User: What surface does this minibinder cover on the bacterial arsenic metallochaperone ArsD family protein?

Target: MSEQKTAKIFTMEKQFPCGEQSTCCGSIGQDEQEVSSLKKAIEDLGLEVQVYDIQKMNNPQDNPQVFKLLSSFGNKIVPVITIDDEVACMGQSATADVVSAIKSKL

Starting binder: SESFDDIDLSELPDDVAIFVKVLRSNKKIPKKTLEIFLKGIKKKAKENGNSKVYRKAIKILEELIKQQ

In silico complex, binder last:
């Protein structure tokens, strides 16, 4: 039986905590295009991909590691990506960097 | 000569240990993310007596940020 690994992308809708005109804070989260690019690139590695909105998570037991990290460090660490429920990377929005981090875990 | 591979994870709280594991395997982490983690680690270190393992992690993070 094949053991296909599952990647989970924990993210949130893009927000600008200092306002869109500020350059000091930048943005938090990802828009649909950024999420689609991450999902596509990870699927190309042969992984099943699931996307989760951390603002809509109702059950912290779904991923205790991610919940604990968000509780301790805040939502600025998104996207958080797990491979079979083990955190593989966090805070990397560039698709190439995420792919590189995931490849090191395969 | 110091790296995250030398840090004893058993001396760290679970949330910090997870972060250190991720940093061990990820060589190209954005400066902004490293700064967020550094701020959080410093806070955790102060709350937990600033032990040798925390000081080592902080030193490594500060060096990584400077190399960016």
């Amino acid at each position: 039986m094949s053991e296909q690994k599952t990647a989970k992308i924990f993210t949130m809708e893009k927000q600008f905590p200092c306002g869109e005109q500020s350059t000091c804070c930048g943005s938090i989260g990802q828009d649909e295009q950024e999420v689609s690019s991450l999902k596509k690139a990870i699927e190309d590695l042969g992984l099943e991909v699931q996307v989760y909105d951390i603002q809509k998570m109702n059950n912290p037991q779904d991923n205790p590691q991610v919940f604990k990290l968000l509780s301790s460090f805040g939502n600025k660490i998104v996207p958080v990506i797990t491979i079979d429920d083990e955190v593989a990377c966090m805070g990397q929005s560039a698709t190439a960097d995420v792919v590189s981090a995931i490849k090191s875990k395969l | 000569s110091e790296s995250f591979d030398d840090i004893d994870l058993s001396e760290l709280p679970d949330d910090v240990a997870i972060f250190v594991k991720v940093l061990r395997s990820n060589k190209k982490i954005p400066k902004k993310t490293l700064e967020i983690f550094l701020k959080g680690i410093k806070k955790k270190a102060k709350e937990n007596g600033n032990s040798k393992v925390y000081r080592k992690a902080i030193k490594i993070l500060e060096e990584l940020i400077k190399q960016q």

Advisor: It covers a patch of helices, strands and loops, where the target's hydrophobic L69, F73, V87 and M90 lie among polar K68, S72, Q92 and K105. The binder meets it with its first two helices and their connecting loop. All structures and outcomes here are computed, with no binder made or measured.

User: Each step modifies the best design so far, the incumbent. What does K28A do to a binder loop lysine that grazes the target's Q92 and D97?

Advisor: Computed binding is about level, so the incumbent stays. A28 rests against D97 and hydrogen-bonds to Q92 through its backbone, which requires no long side chain.

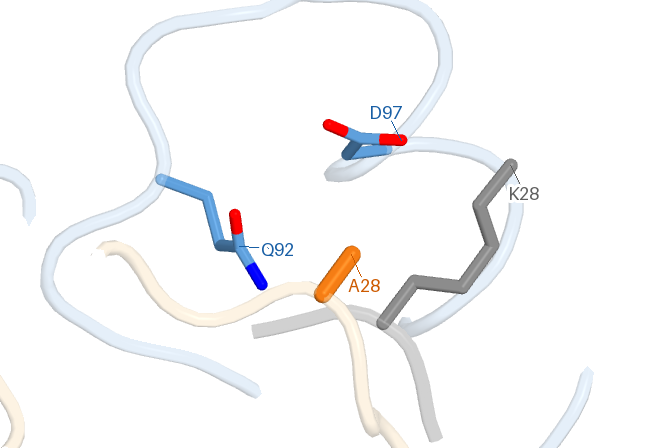
K28A near target Q92 and D97, with the old side chain gray, the new one orange and target residues blue. Only one of the repeated predictions is pictured each time, with dashes for its possible hydrogen bonds; a bond that most other predictions lack is treated as absent in the text.

User: What about K28N with F37S and G40F? In the second helix, F37 lies against target F73, which G40 only brushes.

Advisor: This design is less likely to bind, by the model. It has no reliably predicted placement, so contacts cannot explain the result.

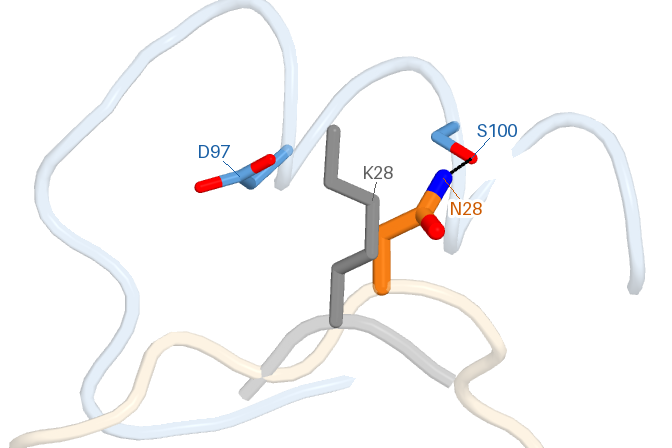
K28N near target D97 and S100.

User: And D14E, S25F and K27R? D14 touches target K68, S25 hydrogen-bonds to target S104 and K105, and K27 has no lasting contact.

Advisor: Together they are expected to enhance affinity, and all enter the incumbent. E14 forms a salt bridge with K68, F25 lies against target A88 and K105, and R27 stays free. Glutamate's reach and the ring's nonpolar surface may both help, but this step cannot separate them.

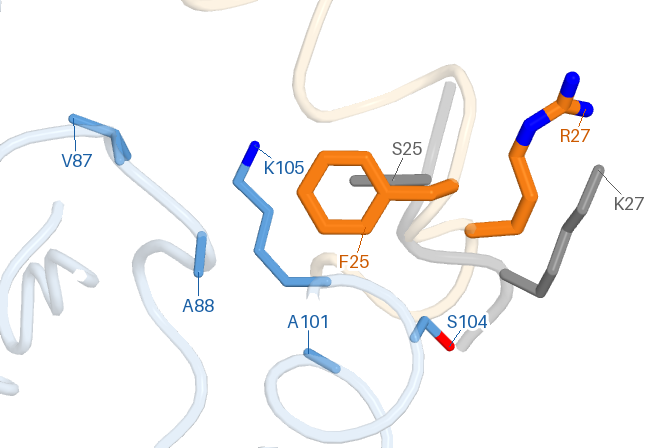
S25F and K27R, with target A88, S104 and K105.

User: How do P30R, I36M and G40F fare? Loop residue P30 sits on target G91 and Q92, I36 on F73 and K76, and G40 near F73.

Advisor: Computed binding goes down. R30 hydrogen-bonds to the target backbone at K76 and G91, and F40 meets S72 and F73, but M36 leaves K76 and binder K32 loses its bond to target C25. Removing proline may loosen the loop, though no mutation is isolated.

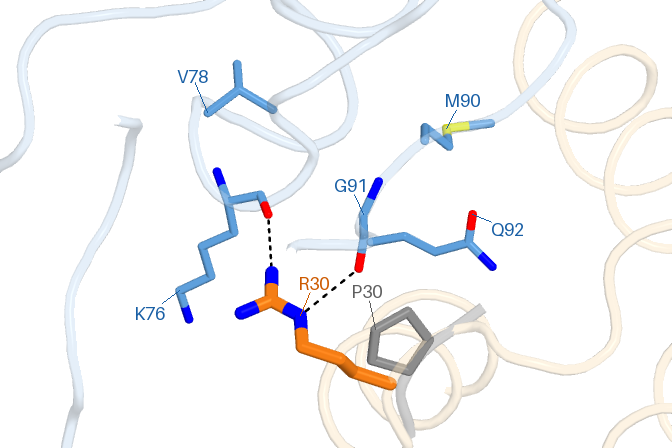
P30R near target K76, G91 and Q92.

User: In the first helix, I18 nestles against target Q65, L69 and V87. What does I18L do?

Advisor: It comes out behind in the prediction. L18 keeps Q65 and L69 but loses V87, suggesting that isoleucine's branching fits this spot better.

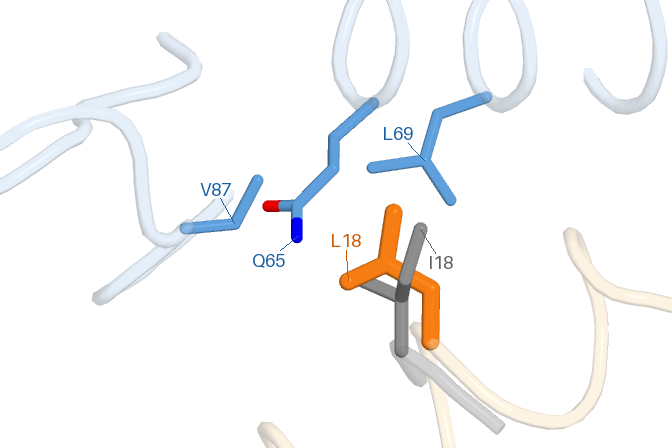
I18L with target Q65, L69 and V87.

User: And I29M, where the loop isoleucine skims target M90 and Q92?

Advisor: The mutation is predicted to diminish binding. M29 skims only Q92, and binder N26 and K28 lose hydrogen bonds to target A88 and Q92. Isoleucine may brace the loop better than flexible methionine.

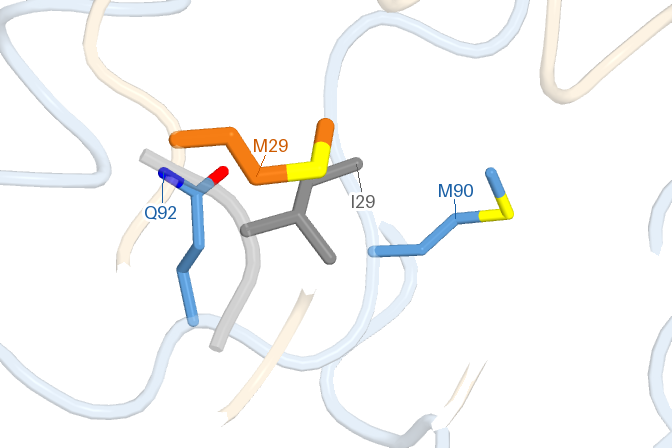
I29M beside target M90 and Q92.

User: A57, in the binder's third helix, has no stable target contact. What happens with A57L?

Advisor: Computed binding goes up sharply, making this the incumbent. L57 also stays off the target, but binder D15, T33 and F37 gain contacts with F73, G91 and L69, respectively. Leucine may fill out the binder's own packing and so position the interface helices.

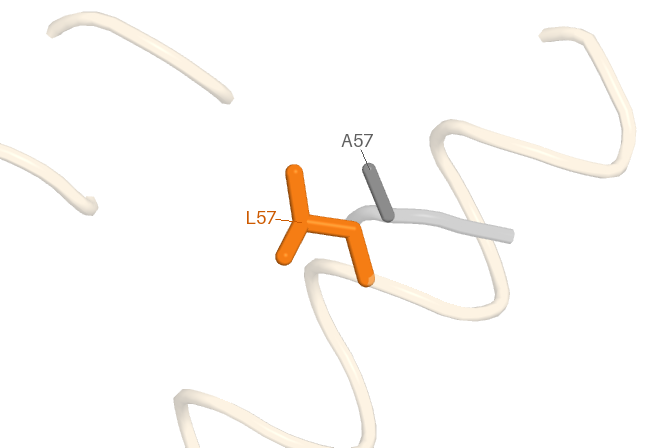
A57L, with no target residue close enough to draw.

User: Suppose F25G, K28A and I36V come together. F25 now touches target A88, S104 and K105, K28 meets Q92 and D97, and I36 meets K76.

Advisor: The model makes that design far less likely to bind. G25 merely grazes S104, A28 keeps its Q92 bond but leaves D97, and V36 retains K76. Losing the ring's broad surface is a plausible cause, though not isolated.

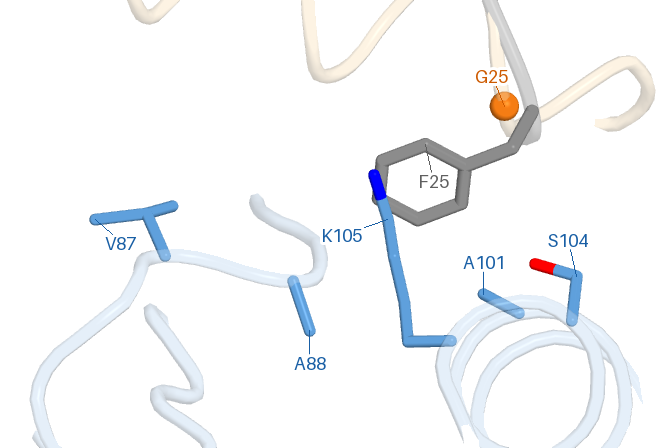
F25G opposite target A88, S104 and K105.

User: What if F25G and K28A instead accompany E14D, shortening the glutamate paired with target K68?

Advisor: That falls far behind in the prediction. D14 keeps the salt bridge and A28 keeps the lysine's contacts, while G25 offers only a backbone hydrogen bond to target S104. Suspicion again falls on the missing ring.

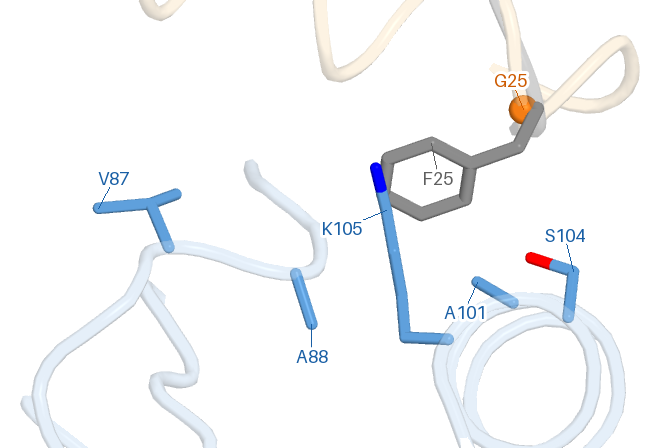
F25G with target V87, A88, S104 and K105.

User: With L57 in place, what does I18L do to the residue touching target Q65, L69 and V87?

Advisor: It is expected to reduce affinity greatly. L18 again misses V87, and binder D15 loses target F73. Shape seems to matter here even when size and hydrophobicity are preserved.

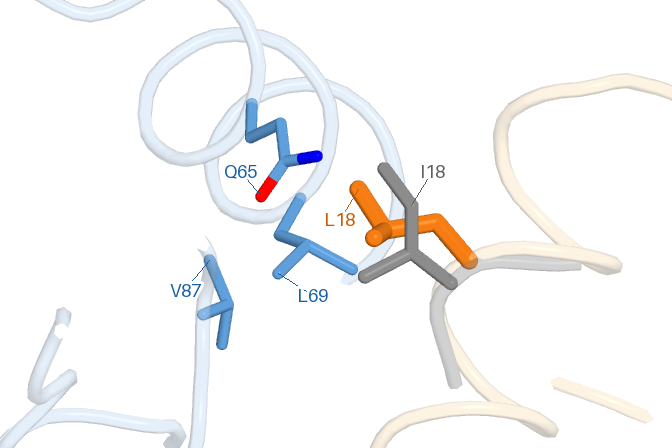
I18L facing target Q65, L69 and V87.

User: And I29M on this incumbent, where I29 still only brushes target M90 and Q92?

Advisor: Predicted binding drops. M29 brushes both too, but binder N26 again loses its bond to target A88, and K28 leaves target D97. This fits an indirect role in shaping the loop.

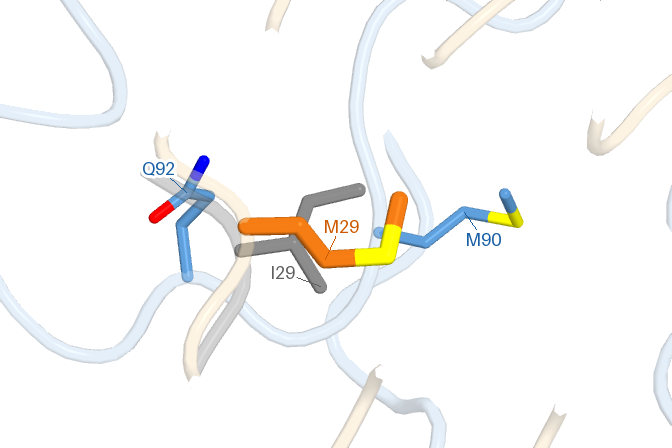
I29M near target M90 and Q92.

User: How about S1G, I18L and K28A? S1 has no steady partner, I18 touches target Q65, L69 and V87, and K28 touches Q92 and D97.

Advisor: The combination comes out behind in the prediction. G1 stays free and A28 preserves its contacts, leaving L18's loss of V87 as the likeliest cause. The contacts do not clearly explain why I18L alone costs more.

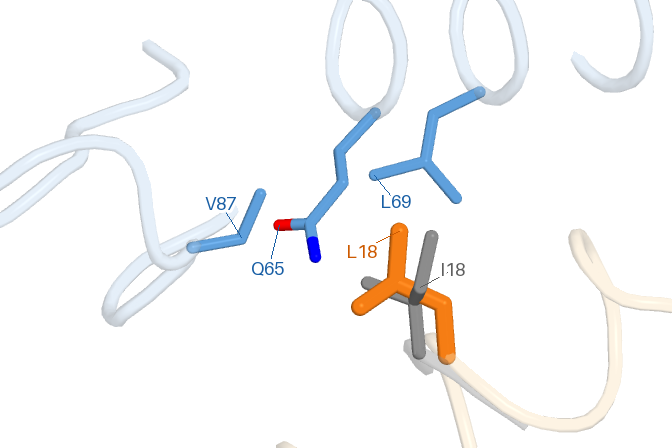
I18L beside target Q65, L69 and V87.

User: And I18L and K28A, from those same contacts, with E14D at the salt bridge to target K68?

Advisor: These mutations are predicted to diminish binding. D14 touches K68 without the bridge, L18 lacks V87, and A28 only skims Q92 and D97. Each loss could contribute.

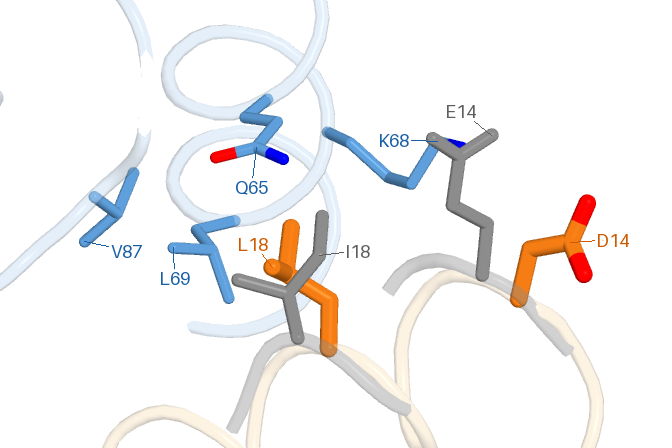
I18L and E14D with target Q65, K68, L69 and V87.

User: What of V16I, G40K and K66A? Binder V16 and K66 lack steady target contacts, and G40 scarcely reaches target F73.

Advisor: Binding becomes less likely, by the model. K40 lies on F73 and hydrogen-bonds to target S72's backbone, while I16 and A66 remain unengaged. Binder I41 loses F73, so the lysine may displace its neighbor, although the other mutations could affect the fold.

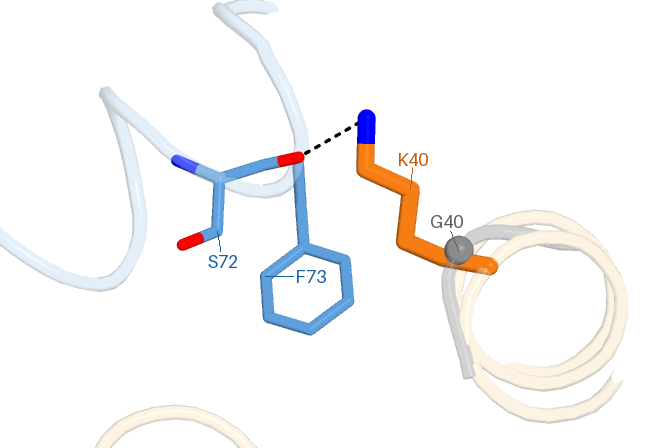
G40K near target S72 and F73.

User: And D15H, I36Y and G40L? D15 touches target K68 and F73 and hydrogen-bonds to S72, I36 rests on K76, and G40 grazes F73.

Advisor: Computed binding goes down steeply. H15 loses the S72 bond and F73 contact, although Y36 hydrogen-bonds to F73's backbone and L40 touches that residue. Removing a negative charge near K68 may hurt, as may crowding around F73.

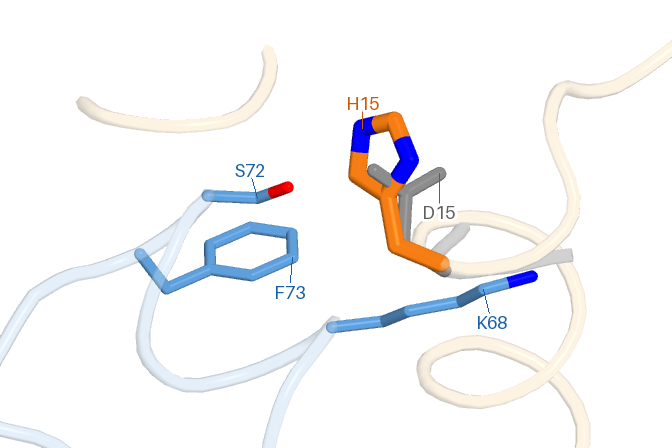
D15H with target K68, S72 and F73.

User: What does F25K alone do, replacing the ring against target A88, S104 and K105?

Advisor: A large reduction in affinity is expected. K25 loses that packing and puts a positive charge beside K105. Repulsion probably adds to the cost, while the glycine variants suggest that the ring itself matters.

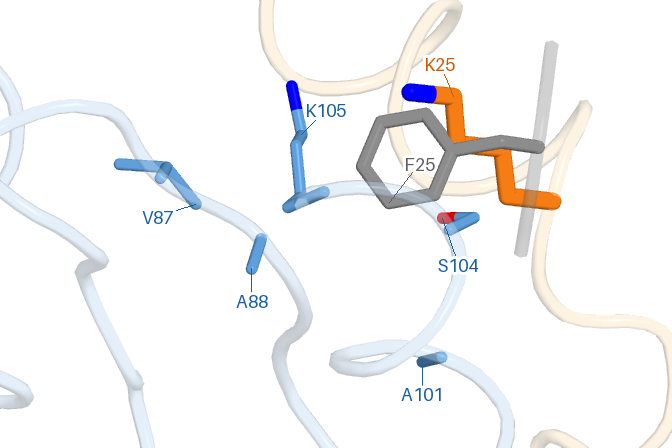
F25K opposite target A88, S104 and K105.

User: And K28A alone, now that K28 rests on target D97 and bonds to Q92 through its backbone?

Advisor: The prediction is essentially unchanged, and the incumbent stays. Alanine keeps both contacts, so the lysine's charge appears dispensable.

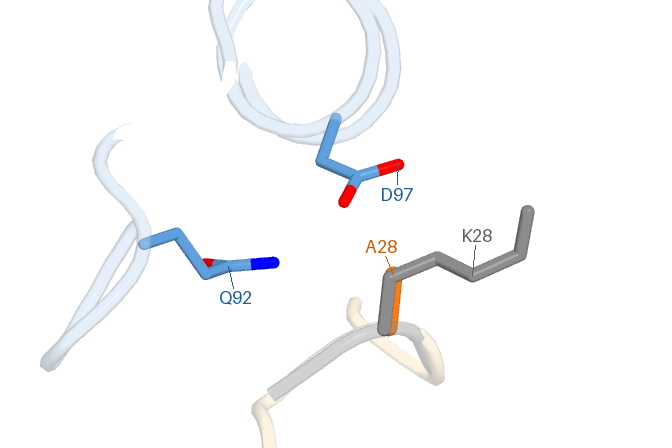
K28A beside target Q92 and D97.

User: Which design is best overall?

Advisor: The one carrying D14E, S25F, K27R and A57L. By the model, it is far more likely to bind than the start, and its interface is confidently predicted.

Final binder: SESFDDIDLSELPEDVAIFVKVLRFNRKIPKKTLEIFLKGIKKKAKENGNSKVYRKLIKILEELIKQQ

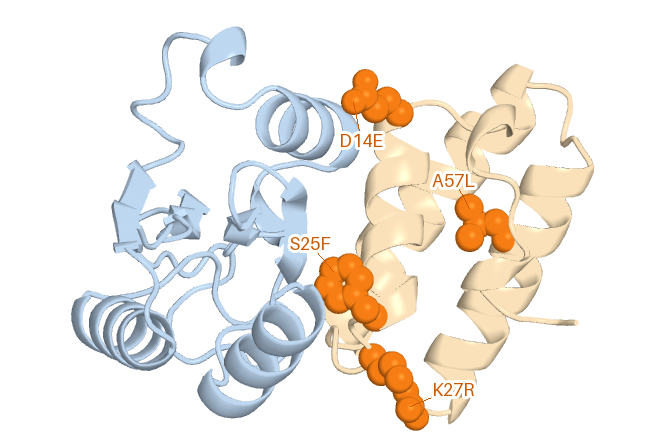
The final complex, with the target pale blue, the binder pale orange and side chains changed from the start as orange spheres.

User: What does this target want from a binder?

Advisor: Along the binder's first helix, the predictions favor acidic residues at 14 and 15 facing target K68 and S72, isoleucine at 18 reaching V87, hydrophobic F19 and V22 over M90, and phenylalanine at 25 against A88 and K105. The preferred loop keeps N26's hydrogen bonds, I29 and P30, while position 28 accepts lysine or alanine. In the second helix, nonpolar I36 meets target K76, and F37 and I41 cover F73. Away from the interface, leucine is strongly favored over alanine at 57.

The predictions disfavor leucine at 18, methionine at 29, and lysine or probably glycine at 25. Larger residues at 40 also warrant caution, though they appear only alongside other mutations.